# Editing a nanobody against Thripinae dynein light chain

The binder covers a mostly helical, acidic surface of dynein light chain from Thripinae. Aspartates and glutamates near the target's N-terminus border a small nonpolar patch, and a second helical stretch adds an asparagine, a lysine and a leucine.

Target sequence: MATELDDDKRFSNDEVMAIINECIDNTIGERSYSNENASSWSKTIAAECIKNLNKLEKPYKYTMTCSIMQKNGAGVHSASSCYWDNCNDAVCSVHWENETAHCIVNVFGFAL

Starting nanobody: EVQLVESGGGLVQAGGSLRLSCVASGITSKLGLMAWYRQPPGNERDWVATIYDKLTRYADSVKGRFTVSRDNAKNTLYLQMNSLEPEDTATYYCWDIMRDIWGQGTLVTVSS

Predicted complex (target, then binder):
């Protein structure tokens, strides 16, 4: 049974979105898609996102997914669903893109 | 190498205002995710505010009194502090979260 968290300890969608975007920008930026790059980028983005989320020292366990897709005219749709603590638990989803790639990141925060 | 230098601290009477600056040097790209923290005498550092692009968040204790902003042309982060209280007395630090670089701090003393 989780108690309601104070605002300064709560998952902030804006703050998490900022971390996600910075991690993607620093890792991919204007670089062009290749299968080799995408593999390395996804691992780096995931690691850096978790590292920076932990710096906030909020009472959360985090999980995340990072998907990188080549821009080739095909559509993509992504969805998620959770059965969790509606009061404190949250998700932040970011769809980032440059000229050659899409990057979709989901960060799930589960309050302790 | 990126360096952060805070300035603008000093002695001020309760109810007064101060504007702090954090100038970043050695930057090859724009400022990203930035924060202000403060360390009251004899205590741990406390979060004050975070800014990413135009998105801002504030600790409950400073909401409505403090405003964080940035000037990207000057690579400078600001903290406008209004309606200061003795409890705001602290050394104020800026933090470049993604680069994990802290400034040296500027002391603010608020007297009753």
């Amino acid at each position: 049974m989780a108690t309601e968290l104070d605002d300064d300890k709560r998952f902030s969608n804006d703050e998490v979105m900022a971390i996600i975007n910075e991690c993607i920008d620093n890792t991919i930026g204007e670089r062009s898609y290749s299968n080799e790059n995408a593999s390395s980028w996804s691992k780096t983005i995931a690691a850096e996102c978790i590292k920076n989320l932990n710096k906030l020292e909020k009472p959360y366990k985090y999980t995340m997914t990072c998907s990188i897709m080549q821009k080739n005219g095909a559509g993509v749709h992504s969805a998620s669903s959770c059965y969790w603590d509606n009061c404190n638990d949250a998700v932040c989803s970011v769809h980032w893109e440059n000229e050659t790639a899409h990057c979709i990141v989901n960060v799930f925060g589960f309050a302790l | 190498e990126v360096q952060l230098v805070e300035s603008g601290g000093g002695l001020v009477q309760a109810g007064g205002s101060l504007r702090l600056s954090c100038v970043a040097s050695g930057i090859t790209s724009k400022l990203g995710l930035m924060a202000w923290y403060r360390q009251p005498p004899g205590n741990e550092r406390d979060w004050v505010a975070t800014i990413y692009d135009k998105l801002t968040r504030y600790a409950d204790s400073v909401k409505g009194r403090f405003t964080v902003s940035r000037d990207n042309a000057k690579n400078t982060l600001y903290l406008q502090m209004n309606s200061l209280e003795p409890e705001d007395t602290a050394t104020y630090y800026c933090w470049d979260i993604m680069r994990d670089i802290w400034g040296q701090g500027t002391l603010v003393t608020v007297s009753s």

Numbering is sequential along each chain and follows no antibody scheme. Every structure and binding effect here comes from computation, with none measured. Each variant is made from, and compared with, the best design so far, called the parent sequence.

## 1. Y58T

Y58T, in CDR2, is predicted to be helpful and enters the parent sequence. The tyrosine has no steady contact with the target, and the smaller threonine only grazes target D7, so the contacts do little to explain the gain.

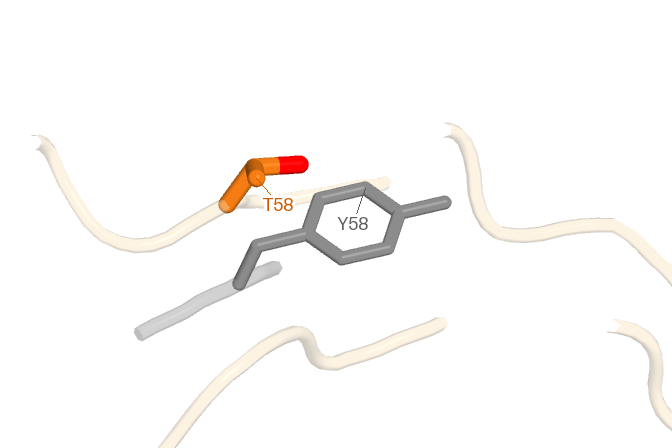
Y58T, with the old side chain gray and the new one orange; target residues, blue in close-ups, are too distant to be drawn here. The close-ups each come from a single predicted structure, whose polar contacts are dashed; the discussion ignores those that don't recur across predictions.

## 2. R57W

With R57W in CDR2, the nanobody is predicted to bind worse, so the arginine stays. It forms a salt bridge with target E15 and hydrogen bonds to target S12 and the D7 backbone, although it lies near the positive target K58. The tryptophan variant cannot be placed reliably, which suggests that this parent sequence depends on those polar links.

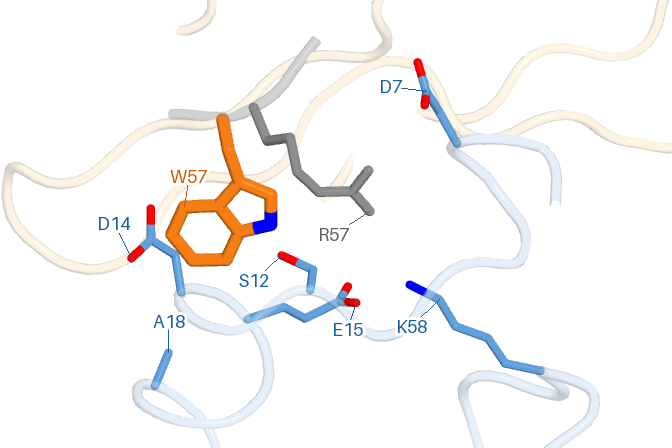
R57W with target D7, S12, D14, E15, A18 and K58.

## 3. Y52F

The CDR2 edit Y52F is predicted to be harmful and is dropped. Binder Y52 rests against target A18 and E22 and hydrogen-bonds to E22. Phenylalanine keeps the ring but lacks the hydroxyl, and the binding mode becomes uncertain. The polar tip probably suits this acidic stretch of helix.

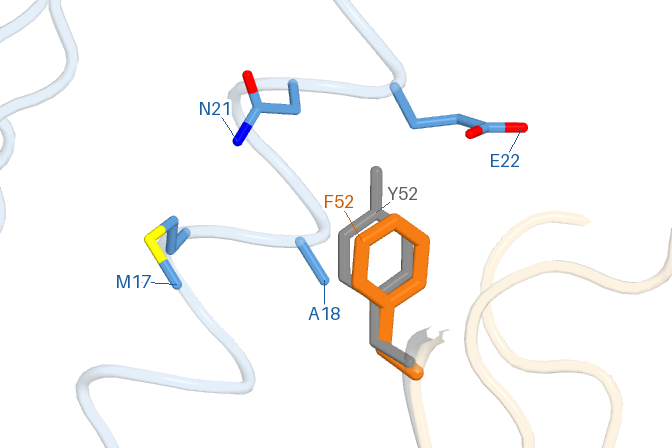
Y52F beside target M17, A18, N21 and E22.

## 4. W95G

W95G, in CDR3, gives a variant predicted to bind worse, and the parent sequence is unchanged. The tryptophan only brushes target K55, yet without it no dependable complex emerges. So light a contact hardly explains the loss; the ring may instead support the CDR3 conformation in this sequence.

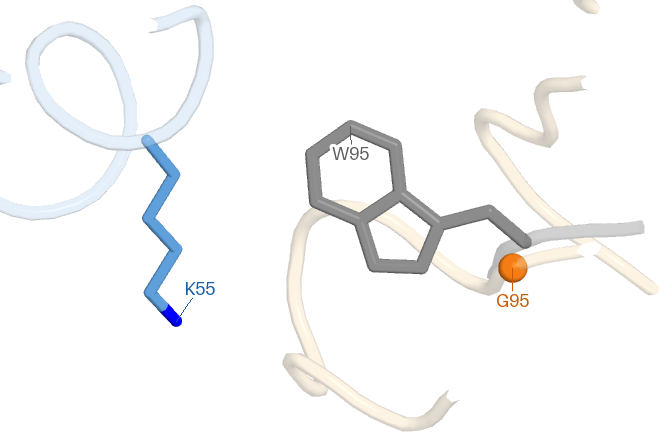
W95G with target K55.

## 5. G32D and Y52S

Together, G32D in CDR1 and Y52S in CDR2 are predicted to be very harmful, and neither is kept. Binder G32 lies just within reach of target E22, so an aspartate there could be repelled. Serine removes the ring that covers target A18 and E22, and is probably too short to keep the hydrogen bond. The variant has no clear placement, and either edit could be responsible.

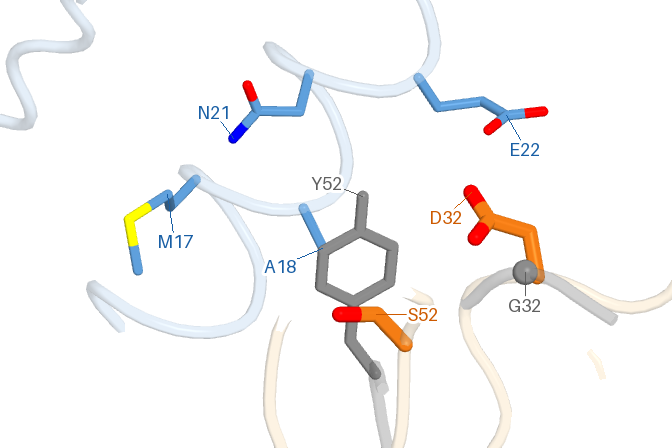
G32D and Y52S near target M17, A18, N21 and E22.

## 6. L33M and I97F

The variant carrying L33M in CDR1 and I97F in CDR3 is predicted to bind better and becomes the parent sequence. Binder I97 touches only target L56, whereas F97 spreads across target I19, N52, K55 and L56 and makes a backbone hydrogen bond to K55. Binder position 33 keeps target I19 and trades A18 for E15.

Elsewhere, binder framework residue D60 gains contact and a backbone hydrogen bond with target D8, despite their like charges. Binder T50 loses target E15, and binder Y52 loses target E22, hydrogen bond included. Fuller coverage of the nonpolar patch plausibly outweighs these losses, but this variant cannot separate the two edits.

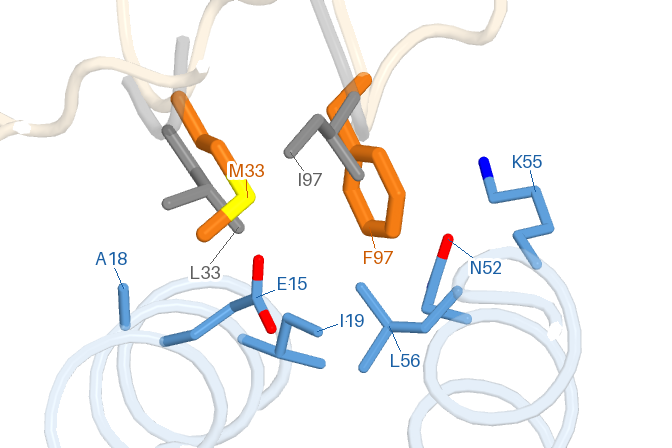
L33M and I97F among target E15, A18, I19, N52, K55 and L56.

## 7. F97I

The reversal F97I is predicted to be very harmful, so phenylalanine remains. Without the ring that spans target I19, N52, K55 and L56, the nanobody finds no convincing position. Because binder M33 is still present, L33M alone seems unable to account for the previous gain.

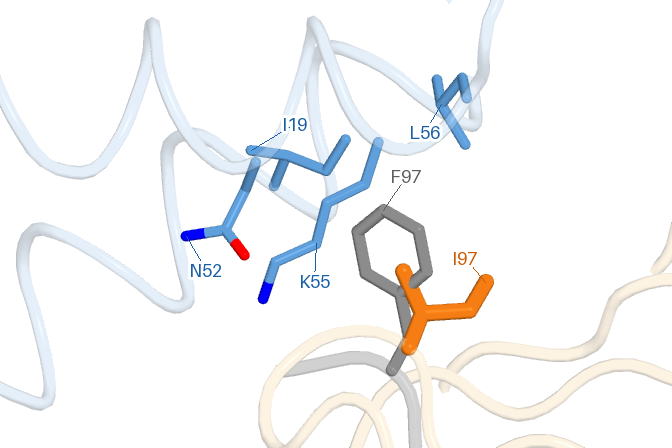
F97I with target I19, N52, K55 and L56.

## 8. T58A and F97L

Pairing T58A with F97L is predicted to be harmless, but brings no gain and is not carried forward. Alanine gives up a faint contact with target D8. Leucine keeps target I19, N52 and L56 and the backbone hydrogen bond to K55. It no longer lies against that lysine, which binder D100 now does, while binder D60 eases away from target D8. Position 97 apparently need not be aromatic: leucine, branching farther from the backbone than isoleucine, may fit the patch as phenylalanine does.

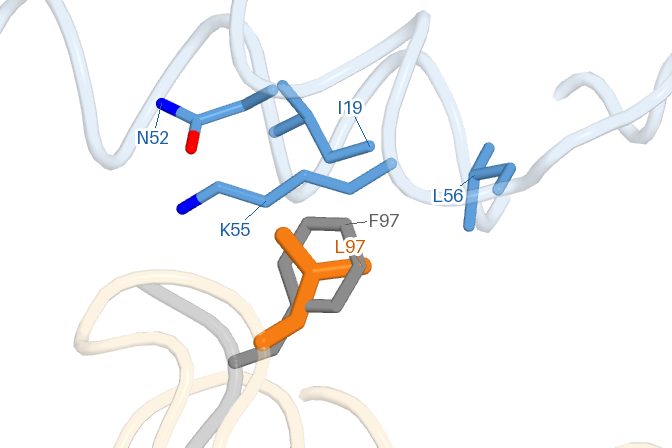
F97L with target I19, N52, K55 and L56.

## 9. T58H

T58H is predicted to leave binding about the same, and the parent sequence keeps threonine. Both side chains merely skim target D8, and binder D60 loses its packing against that residue at no evident cost. This fits a position on the rim of the interface.

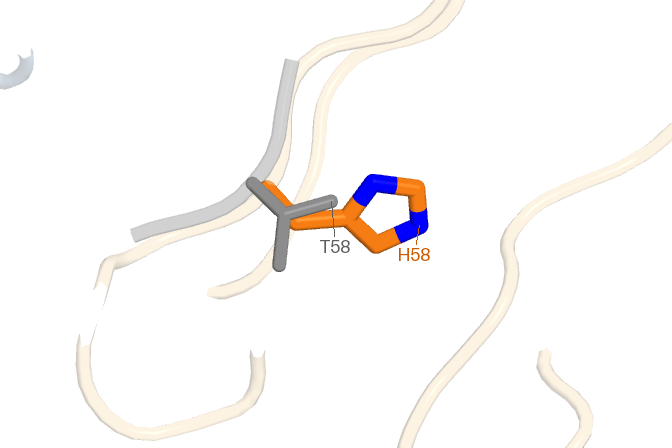
T58H, with no target residue near enough to be drawn.

## 10. M33R and M98T

With M33R in CDR1 and M98T in CDR3, the nanobody is predicted to bind far worse, and both edits are discarded. Binder M33 contacts target E15 and I19, and binder M98 contacts target E22 and N52. The variant yields no trustworthy arrangement. Arginine may force a charge against the nonpolar target I19, and threonine may be too short to replace methionine, but their effects are not separated here.

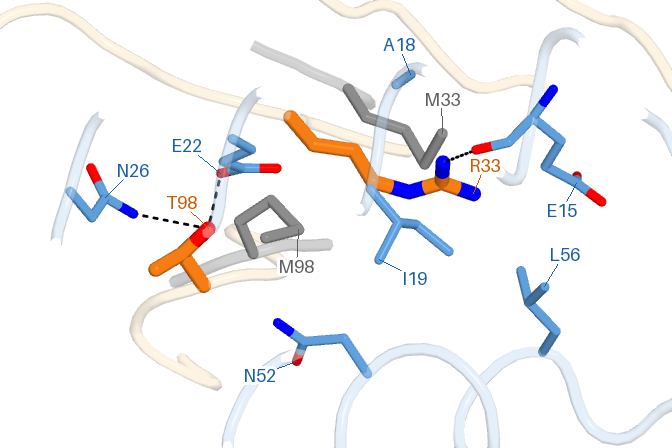
M33R and M98T with target E15, A18, I19, E22, N52 and L56.

## 11. M98L

M98L is predicted to be very harmful and is not kept. Methionine reaches both target E22 and N52, on separate helical stretches, while the leucine variant has no well-defined binding mode. Both side chains are nonpolar, so the length and flexibility of the unbranched methionine are probably what matter.

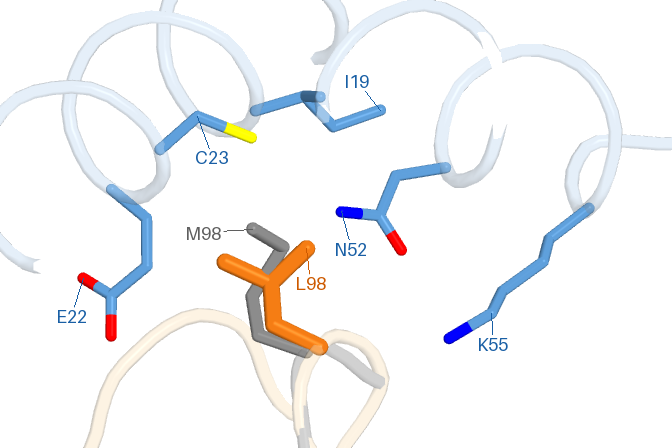
M98L among target I19, E22, C23, N52 and K55.

## 12. G32A and R57W

G32A and R57W are jointly predicted to be helpful, and both join the parent sequence. Binder W57 lies against target D14 and E15, giving up arginine's salt bridge but also removing a positive charge near target K58. Binder A32, like the glycine, only grazes target E22. Binder Y52 regains its contact and hydrogen bond with target E22, binder M33 shifts from target E15 to A18, and binder D60 loses its packing with target D8.

R57W alone is predicted to be harmful in variant 2. The difference may come from A32, from the M33 and F97 adopted since, or from both.

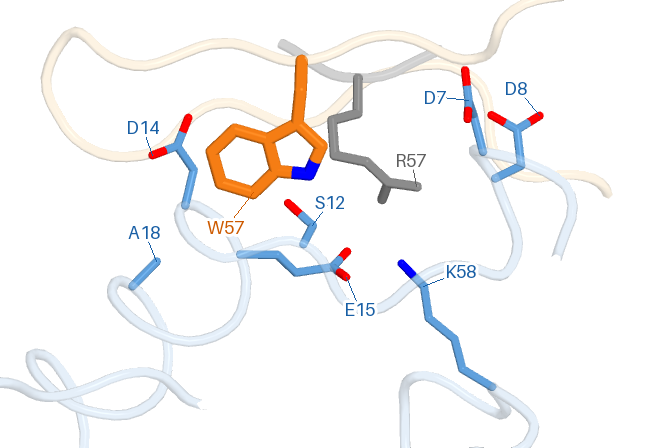
R57W with target D7, D8, S12, D14, E15, A18 and K58.

## 13. T58I

The T58I variant is predicted to bind better and takes over as the parent sequence. Threonine has no steady contact at this stage, and isoleucine only brushes target D8, so the benefit may be indirect. The neighbouring binder W57 gains a hydrogen bond to target S12, and binder D60 and D100 settle against target D8 and K55 respectively, while binder M33 loses target A18.

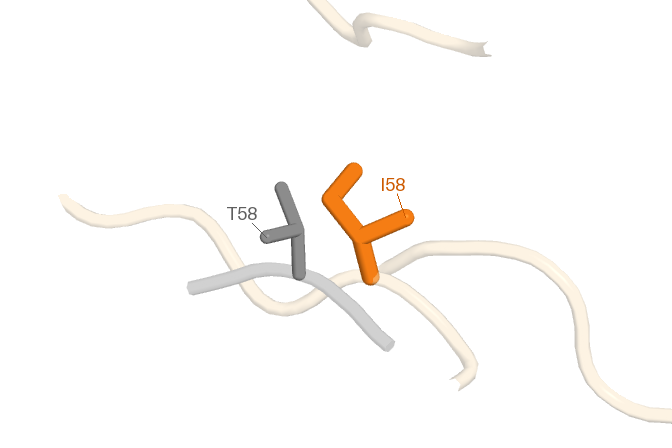
T58I, with no target residue within drawing distance.

## 14. F97I

In this parent sequence, F97I is again predicted to be very harmful and is dropped. Binder F97 still covers target I19, N52, K55 and L56, and with isoleucine the complex cannot be modelled with confidence. Either residue could offer the backbone hydrogen bond to target K55, which points to side-chain shape as the cause.

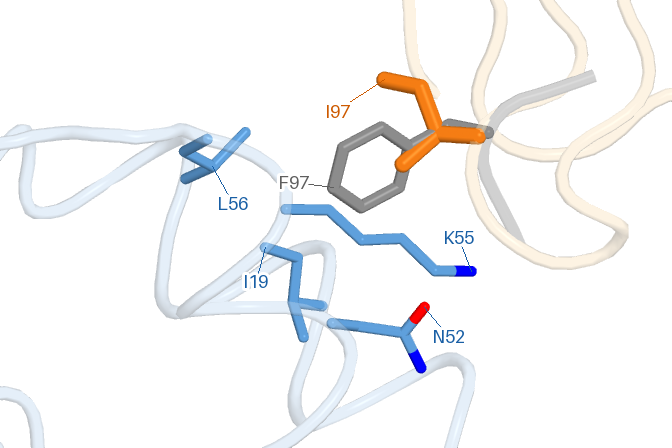
F97I beside target I19, N52, K55 and L56.

## 15. W95G

W95G is now predicted to be helpful and is carried forward. The tryptophan's contact with target K55 disappears, and binder D100 forms a salt bridge with that lysine. Binder M98 picks up target I19 as binder F97 releases I19 and N52. In the binder framework, D60 gains a hydrogen bond to the backbone of target D8, while W47 loses touch with D8.

Removing the ring may let CDR3 resettle. The contrast with variant 4 suggests that this pays only when the rest of the interface can hold the nanobody in place.

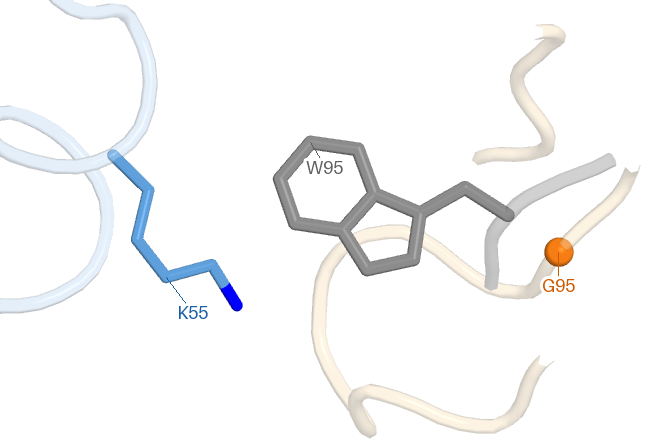
W95G beside target K55.

## 16. F97R and D100Y

The CDR3 pair F97R and D100Y is predicted to be very harmful, leaving the parent sequence as it is. Arginine puts a positive charge where phenylalanine meets target K55 and L56, and tyrosine removes the acid that pairs with K55. No reliable complex results, and either change could account for that.

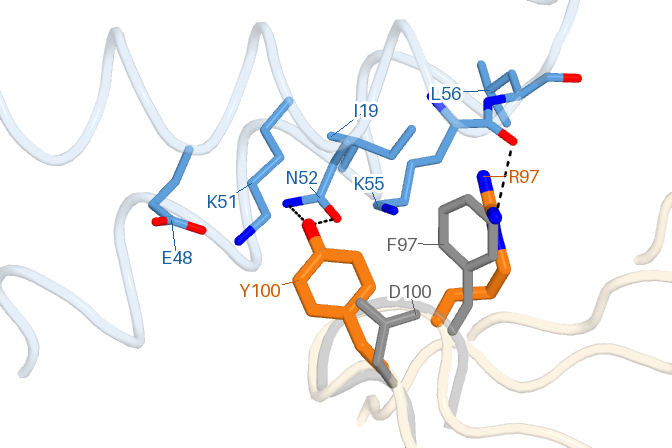
F97R and D100Y with target I19, E48, K51, N52, K55 and L56.

## 17. W57R

After the reversal W57R, the nanobody is predicted to bind far worse, so tryptophan is retained. Arginine restores the salt bridge with target E15, but loses the D14 contact and the S12 hydrogen bond and again sits near target K58. Farther away, binder D100 loses its salt bridge with target K55, although binder M98 gains a backbone hydrogen bond there. This single edit indicates that W57 itself matters in this background.

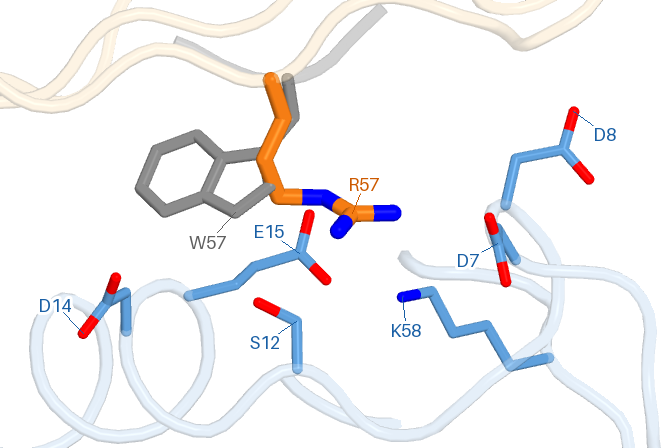
W57R with target D7, D8, S12, D14, E15 and K58.

## The resulting design

Variant 15 is the best overall. It carries G32A, L33M, R57W, Y58I, W95G and I97F, has a confidently modelled interface, and is predicted to bind far better than the starting nanobody.

Final sequence: EVQLVESGGGLVQAGGSLRLSCVASGITSKLAMMAWYRQPPGNERDWVATIYDKLTWIADSVKGRFTVSRDNAKNTLYLQMNSLEPEDTATYYCGDFMRDIWGQGTLVTVSS

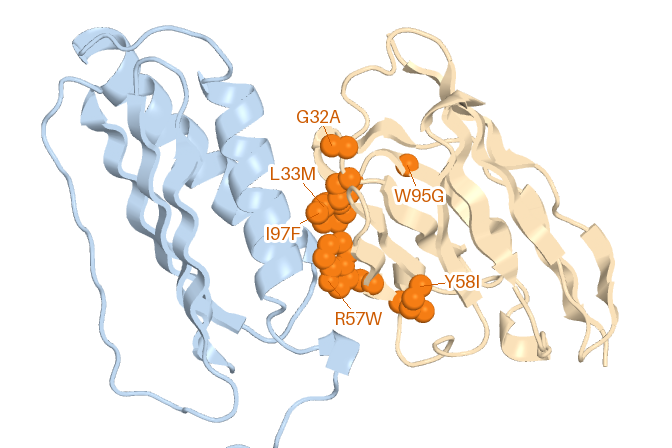
The whole final complex, with the target pale blue, the binder pale orange and the side chains that differ from the start as orange spheres.

## What this target wants from a binder

The predictions favor well-shaped nonpolar side chains over target A18, I19, N52 and L56. Binder M33, F97 and M98 supply that cover, with leucine tolerated at 97 in the one pairing tried. Around them, binder Y52 offers a ring and a hydroxyl to target E22, beside a small residue at binder position 32. Binder D100 pairs with target K55, and binder D60 hydrogen-bonds to the backbone of target D7 and D8.

Other preferences depend on context. Tryptophan at binder position 57 and glycine at 95 are favored alongside the other retained edits, though each is disfavored early on. Binder position 58 accepts several side chains, with isoleucine preferred to threonine.

The predictions argue against isoleucine at binder position 97 once M33 is present, leucine at 98, and removing the hydroxyl at 52. Less certainly, because the evidence comes from paired edits, they also disfavor an acid facing target E22 and arginine over the nonpolar patch.